User: A tryptophan sits on a helix in the site I'm studying, on the HicB-like antitoxin domain-containing protein from Pannonibacter. My binder is a nanobody, numbered sequentially along its chain.

Target: MIRYVAFLHQDEGPGYGISFPDFPGCISAGDTLDEAIQMGTEALGFHTEVMREYGEVIPAPRDLDAILADESLAEWREGATFTHVPLIMDKGA

Starting nanobody: EVQLVESGGGLVQPGGSLRLSCAASGFFFALYLMSWVRQAPGKGLEWIGRIDILGNTDYNPSLKSLVTISRDNSKNTLYLQMNSLRAEDTATYYCATSKGYSPSDLDYDYWGQGTTVTVSS

Here is the predicted structure of the unmutated complex.
Amino acid sequence: MIRYVAFLHQDEGPGYGISFPDFPGCISAGDTLDEAIQMGTEALGFHTEVMREYGEVIPAPRDLDAILADESLAEWREGATFTHVPLIMDKGA
Amino acid sequence: EVQLVESGGGLVQPGGSLRLSCAASGFFFALYLMSWVRQAPGKGLEWIGRIDILGNTDYNPSLKSLVTISRDNSKNTLYLQMNSLRAEDTATYYCATSKGYSPSDLDYDYWGQGTTVTVSS
Repeated sequence: MIRYVAFLHQDEGPGYGISFPDFPGCISAGDTLDEAIQMGTEALGFHTEVMREYGEVIPAPRDLDAILADESLAEWREGATFTHVPLIMDKGA
Repeated sequence: EVQLVESGGGLVQPGGSLRLSCAASGFFFALYLMSWVRQAPGKGLEWIGRIDILGNTDYNPSLKSLVTISRDNSKNTLYLQMNSLRAEDTATYYCATSKGYSPSDLDYDYWGQGTTVTVSS
């Protein structure tokens, strides 16, 4: 099962945002951590489906050590909790 | 080059309705969460709401009854429907987006130039 690193940021309120350093623009949110992860998982699946429909190459997942070492991501990961989200592809629907 | 261009602003009477558009180019619009923000004259930025790539919306609670955000991915266009407009809704309205998430709702990577709505009797 292919998994990608996700950034989870707490809002100043009760919510959470989720984003993916391997997929710029793939962002979602939820009122709870579980909801943000669920919404992010669905967003990732849709994002990659659209990429494939346009013939775009799905990037290989970077591991957490690589993400933490990448200085271009420093501002983006600031204040983040990290998790791994599976890429779930819908079969031939 | 990422571009966001708002339109549909203008003069409207109190109680009126208006639909703003945000035309997007230079990125995969369907793959980005989109937001609306406004700034009244002499005031700070006020977050209106957002719509994710699945079509789920979230709104500023004080504006929720007045606004509806929608998107048309086939036209690369974001919409803001506003109803029952009041003088205090006079503002410049911006669409905005980001590569990643920011804890501040007002810290976006990409902004349009804005469209001005004036509510005046």

Advisor: Every structure and outcome here is computed, with nothing measured in a lab. Each round mutates the nanobody and compares it with the parent, the best design so far.

User: I'm tempted to drop D58->A from the panel. Would I miss a better binder?

Advisor: Yes, it's predicted to bind better, and it becomes the parent. Neither residue at this CDR2 position keeps a steady hold on the target, so contacts don't explain the gain.

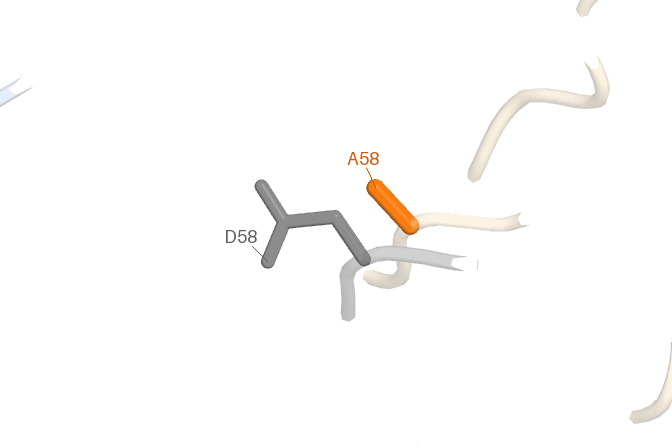
D58->A, with the old side chain gray and the new one orange; target residues, blue elsewhere, are too distant to draw. Dashes in these pictures mark polar contacts in a single prediction; the text follows the consensus of the predictions, so the two can differ.

User: Would I53->W hurt how the nanobody sticks?

Advisor: Yes, it's predicted to hurt badly. In CDR2, isoleucine nestles against target C26, A43, F46 and H47. Tryptophan reaches E42 but leaves C26 and H47, while binder L33 loses its backbone hydrogen bond to target G25. The large ring probably pushes the surfaces out of register.

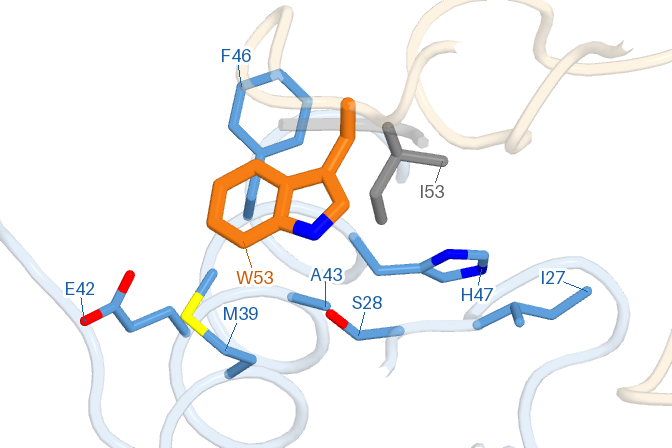
I53->W near target E42, A43, F46 and H47.

User: Is Y32->T predicted to improve on the parent?

Advisor: No, it's a large step backward. This CDR1 tyrosine rests on target loop residues P24 and G25, and with threonine the nanobody can't be placed reliably. A short, branched side chain may be unable to replace the ring's broad face.

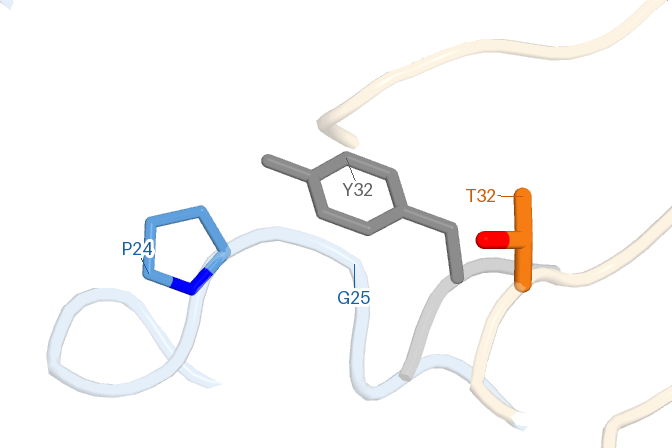
Y32->T beside target P24 and G25.

User: What happens to binding with I53->H?

Advisor: Predicted binding gets much weaker. No dependable bound arrangement emerges, so the new contacts are unknown. Histidine is plausibly too polar or poorly shaped for isoleucine's spot against target F46 and H47.

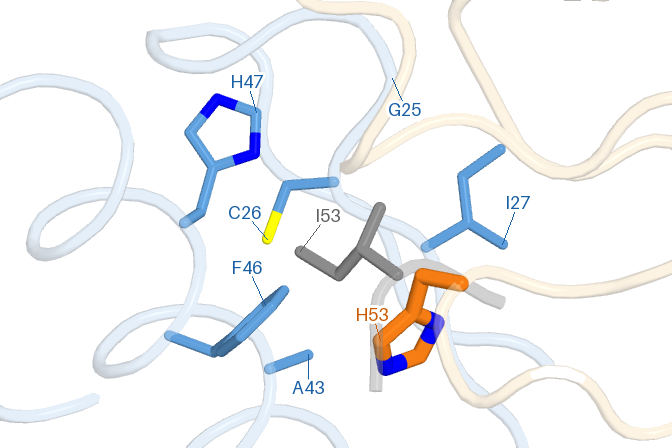
I53->H near target C26, A43, F46 and H47.

User: What consequence does G100->L have?

Advisor: Modelled binding becomes stronger, and the mutation is carried forward. Glycine in CDR3 only grazes target S19, I27 and W76, whereas leucine settles among F7, S19, F20, P21 and W76. Binder Y101 also gains a backbone hydrogen bond to target S19. Filling this largely hydrophobic patch may be what helps this parent.

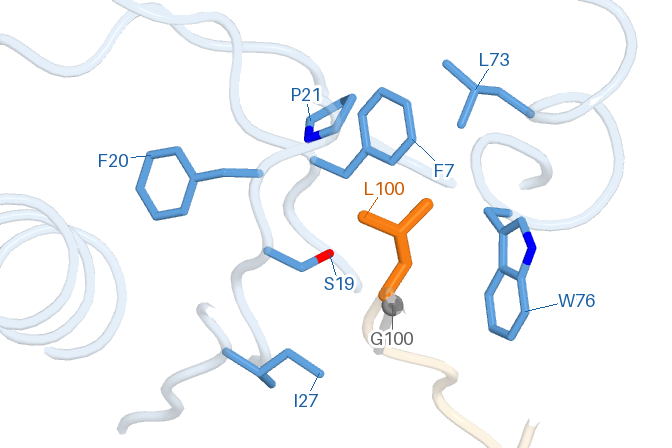
G100->L among target F7, S19, F20, P21 and W76.

User: Would skipping P103->L mean missing a better binder?

Advisor: No, skip it; predicted binding declines. Both residues lean on target H9, so the contacts offer no explanation. Proline's rigid ring may help hold CDR3 in shape.

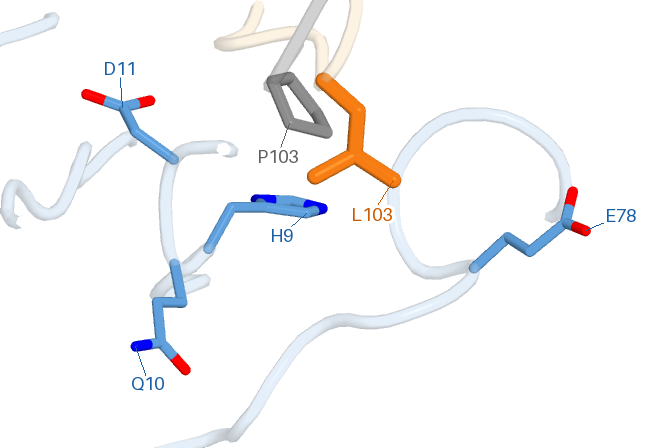
P103->L near target H9, Q10 and D11.

User: Would L33->R hurt binding?

Advisor: Yes, it's predicted to hurt. This CDR1 leucine lies against target I27 and shares a backbone hydrogen bond with target G25, while arginine merely brushes both. A charged group probably suits that nonpolar surface poorly.

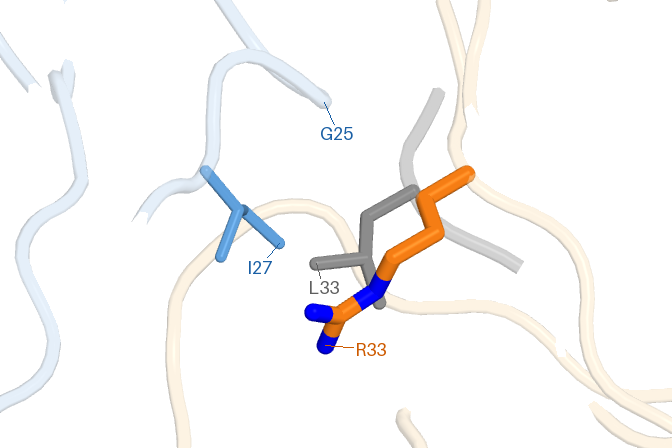
L33->R beside target G25 and I27.

User: Is F28->L + L54->Q an improvement?

Advisor: Yes, a predicted improvement, and both join the parent. In CDR1, position 28 moves from target V50 and Y54 to E56, while binder A30 and L31 pick up target Y54 and M51, respectively. In CDR2, position 54 keeps target F46 but releases E42 and A43. CDR1 may sit better along the helix, but neither mutation can be credited alone.

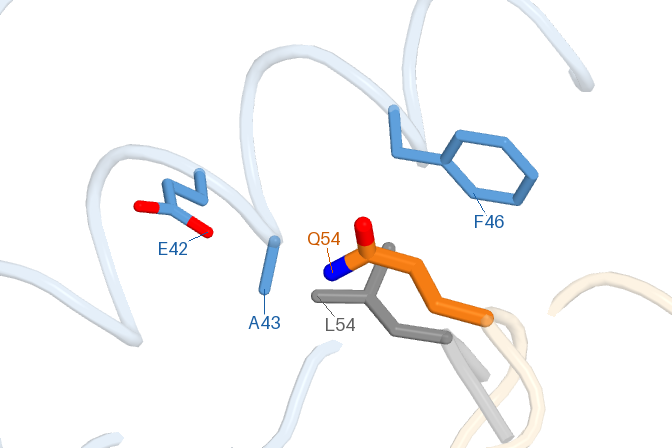
L54->Q near target E42, A43 and F46.

User: What happens if we go with Q54->Y?

Advisor: Computed binding gets far weaker. Glutamine and tyrosine both touch target F46, so contacts don't account for the drop. A stiff, bulky ring may be hard to accommodate beside this helix.

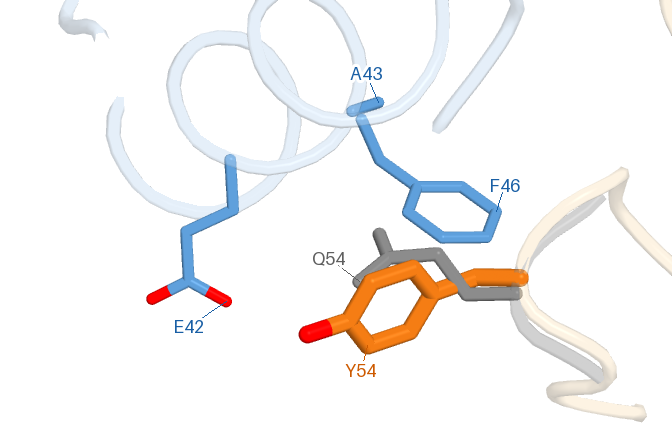
Q54->Y near target E42, A43 and F46.

User: What effect does L28->N + D107->F have?

Advisor: Predicted binding is essentially unchanged, so the parent stays. Asparagine turns leucine's contact with target E56 into a hydrogen bond and touches target Y54. In CDR3, phenylalanine replaces a negative charge near target E75 and lies against E75 and W76. Both look reasonable, but their separate effects are unknown.

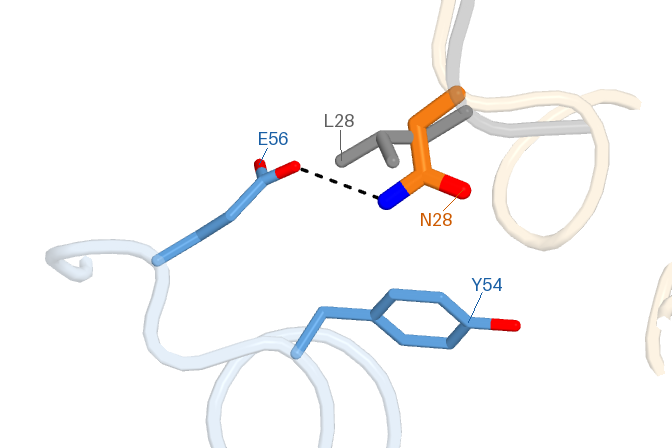
L28->N beside target Y54 and E56.

User: If I leave out D105->R, do I miss a better binder?

Advisor: Yes, it's expected to bind better and becomes the parent. The CDR3 aspartate has no lasting target contact, while arginine forms a salt bridge with target D11. Either that pairing or the removal of negative charge near an acidic loop could be responsible.

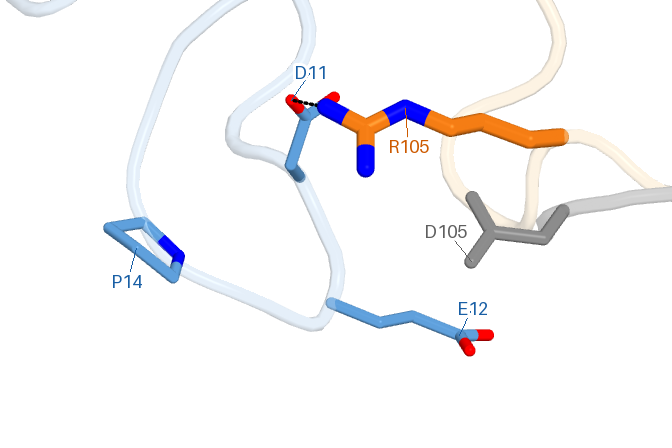
D105->R near target D11, E12 and P14.

User: Would Y101->G hurt the nanobody's grip?

Advisor: Yes, it's predicted to hurt. This CDR3 tyrosine spans target H9, D11, G17 and I27 and hydrogen-bonds to D11. Glycine retains only the backbone bond to target S19, and binder R105 loses its salt bridge. Neighboring residues find new contacts, apparently without making up for the ring.

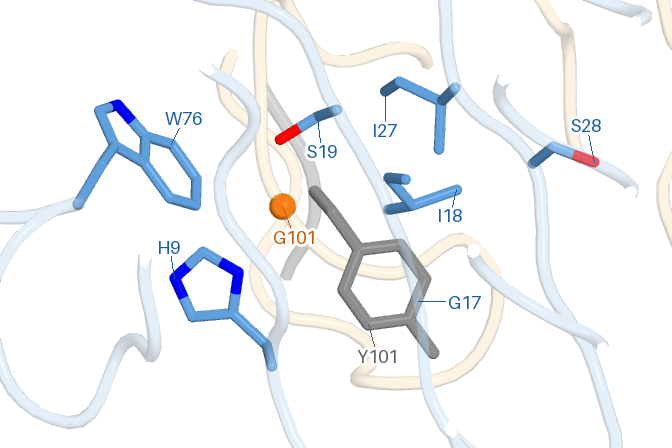
Y101->G among target H9, G17, S19 and I27.

User: Is R105->N predicted to beat the parent?

Advisor: No, they're roughly equal, and arginine stays. Asparagine gives up the salt bridge to target D11 with nothing steady in its place. That suggests the earlier gain comes mainly from removing aspartate.

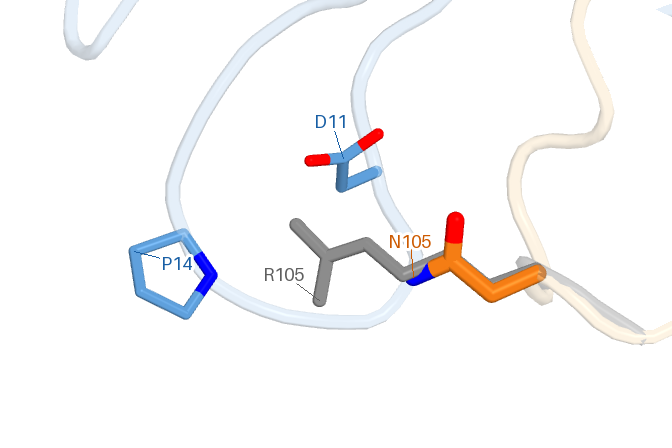
R105->N near target D11 and P14.

User: What happens with the reversal L100->G?

Advisor: Predicted binding is roughly unchanged, and the parent keeps leucine. Glycine loses target F7, F20 and P21, while binder K99 replaces binder D109 against target W76. Leucine's earlier benefit seems to depend on the surrounding sequence, though the contacts don't show why.

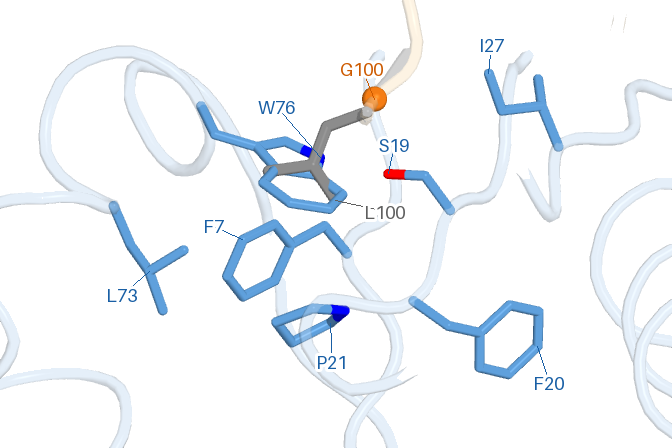
L100->G among target F7, S19, F20, P21 and W76.

User: What consequence does L33->R have in the current parent?

Advisor: Modelled binding becomes much weaker. Arginine still reaches target I27, but the backbone hydrogen bond to target G25 disappears. Its loss in both parents suggests that leucine helps the backbones line up.

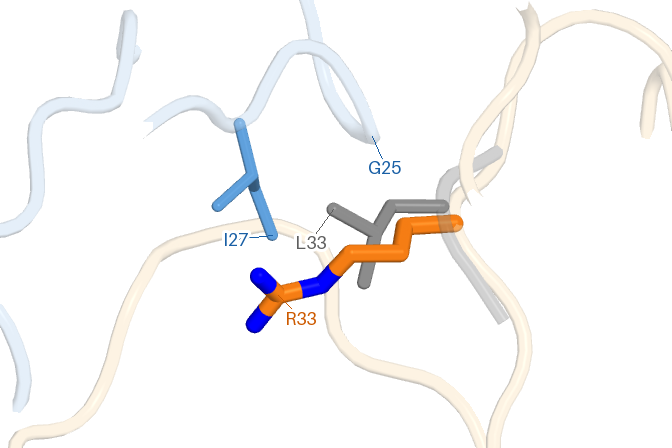
L33->R with target G25 and I27.

User: Could I drop D109->A without missing a better binder?

Advisor: Yes, drop it; predicted binding declines. The CDR3 aspartate rests against target W76, and alanine loses that contact, perhaps because it is too short.

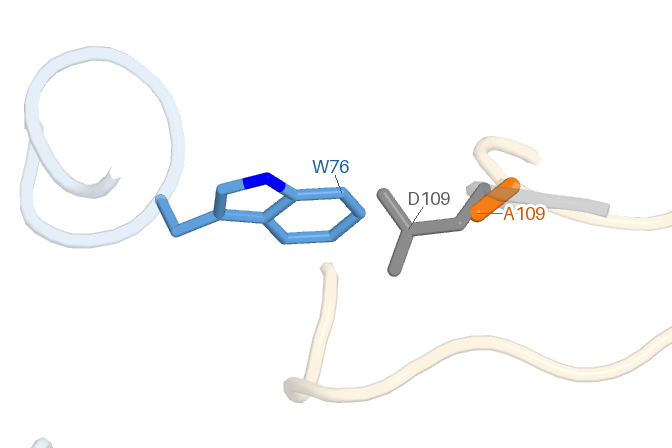
D109->A beside target W76.

User: Would S98->M hurt binding?

Advisor: Yes, it's expected to hurt. Serine in CDR3 skims target G25, I27 and W76. Methionine presses on I27, but binder D109 comes away from target W76, so the extra bulk may shift the loop.

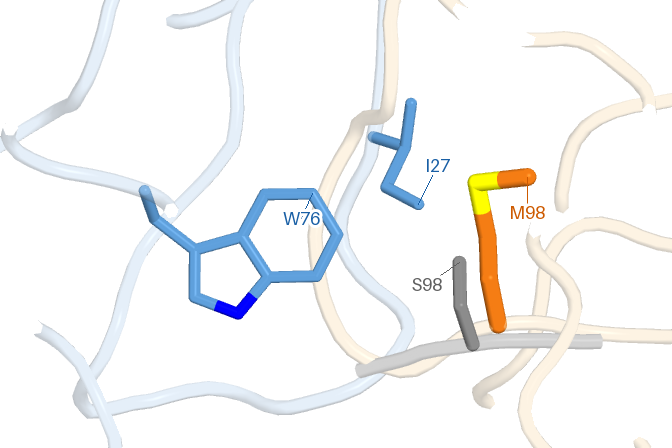
S98->M near target I27 and W76.

User: Does R50->F improve on the parent?

Advisor: No, the prediction is roughly equal, so arginine remains. Phenylalanine at this CDR2 position turns a glancing touch on target A29 into closer contact, without evident benefit.

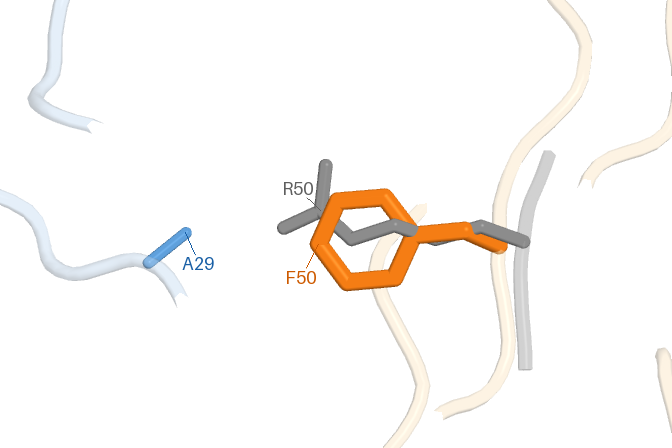
R50->F beside target A29.

User: Which design is best overall?

Advisor: The one carrying F28->L + L54->Q + D58->A + G100->L + D105->R. Its interface is confidently modelled, and its predicted binding is far better than the starting nanobody's.

Final nanobody: EVQLVESGGGLVQPGGSLRLSCAASGFLFALYLMSWVRQAPGKGLEWIGRIDIQGNTAYNPSLKSLVTISRDNSKNTLYLQMNSLRAEDTATYYCATSKLYSPSRLDYDYWGQGTTVTVSS

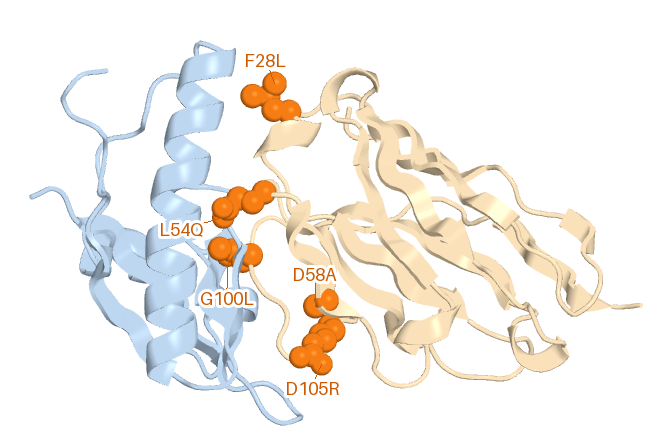
The final complex, with the target pale blue, the binder pale orange and side chains that differ from the start as orange spheres.

User: What does this target want from a binder?

Advisor: The predictions favor binder Y32's ring against target P24 and G25, and a nonpolar L33 against target I27, with its backbone bonded to G25. On the helix bearing target F46 and H47, they favor aliphatic isoleucine at binder position 53 and glutamine over tyrosine at 54. In CDR3, they favor Y101's ring and hydrogen bond at target D11, proline at 103, a small residue at 98, and D109 against target W76.

Leucine at binder position 100 fills a hydrophobic patch, though its benefit depends on context, and position 105 accepts arginine or asparagine. On the binder, the predictions argue against aspartate at 58 or 105, arginine at 33, tryptophan or histidine at 53, and trimming the side chains at 32, 101 or 109.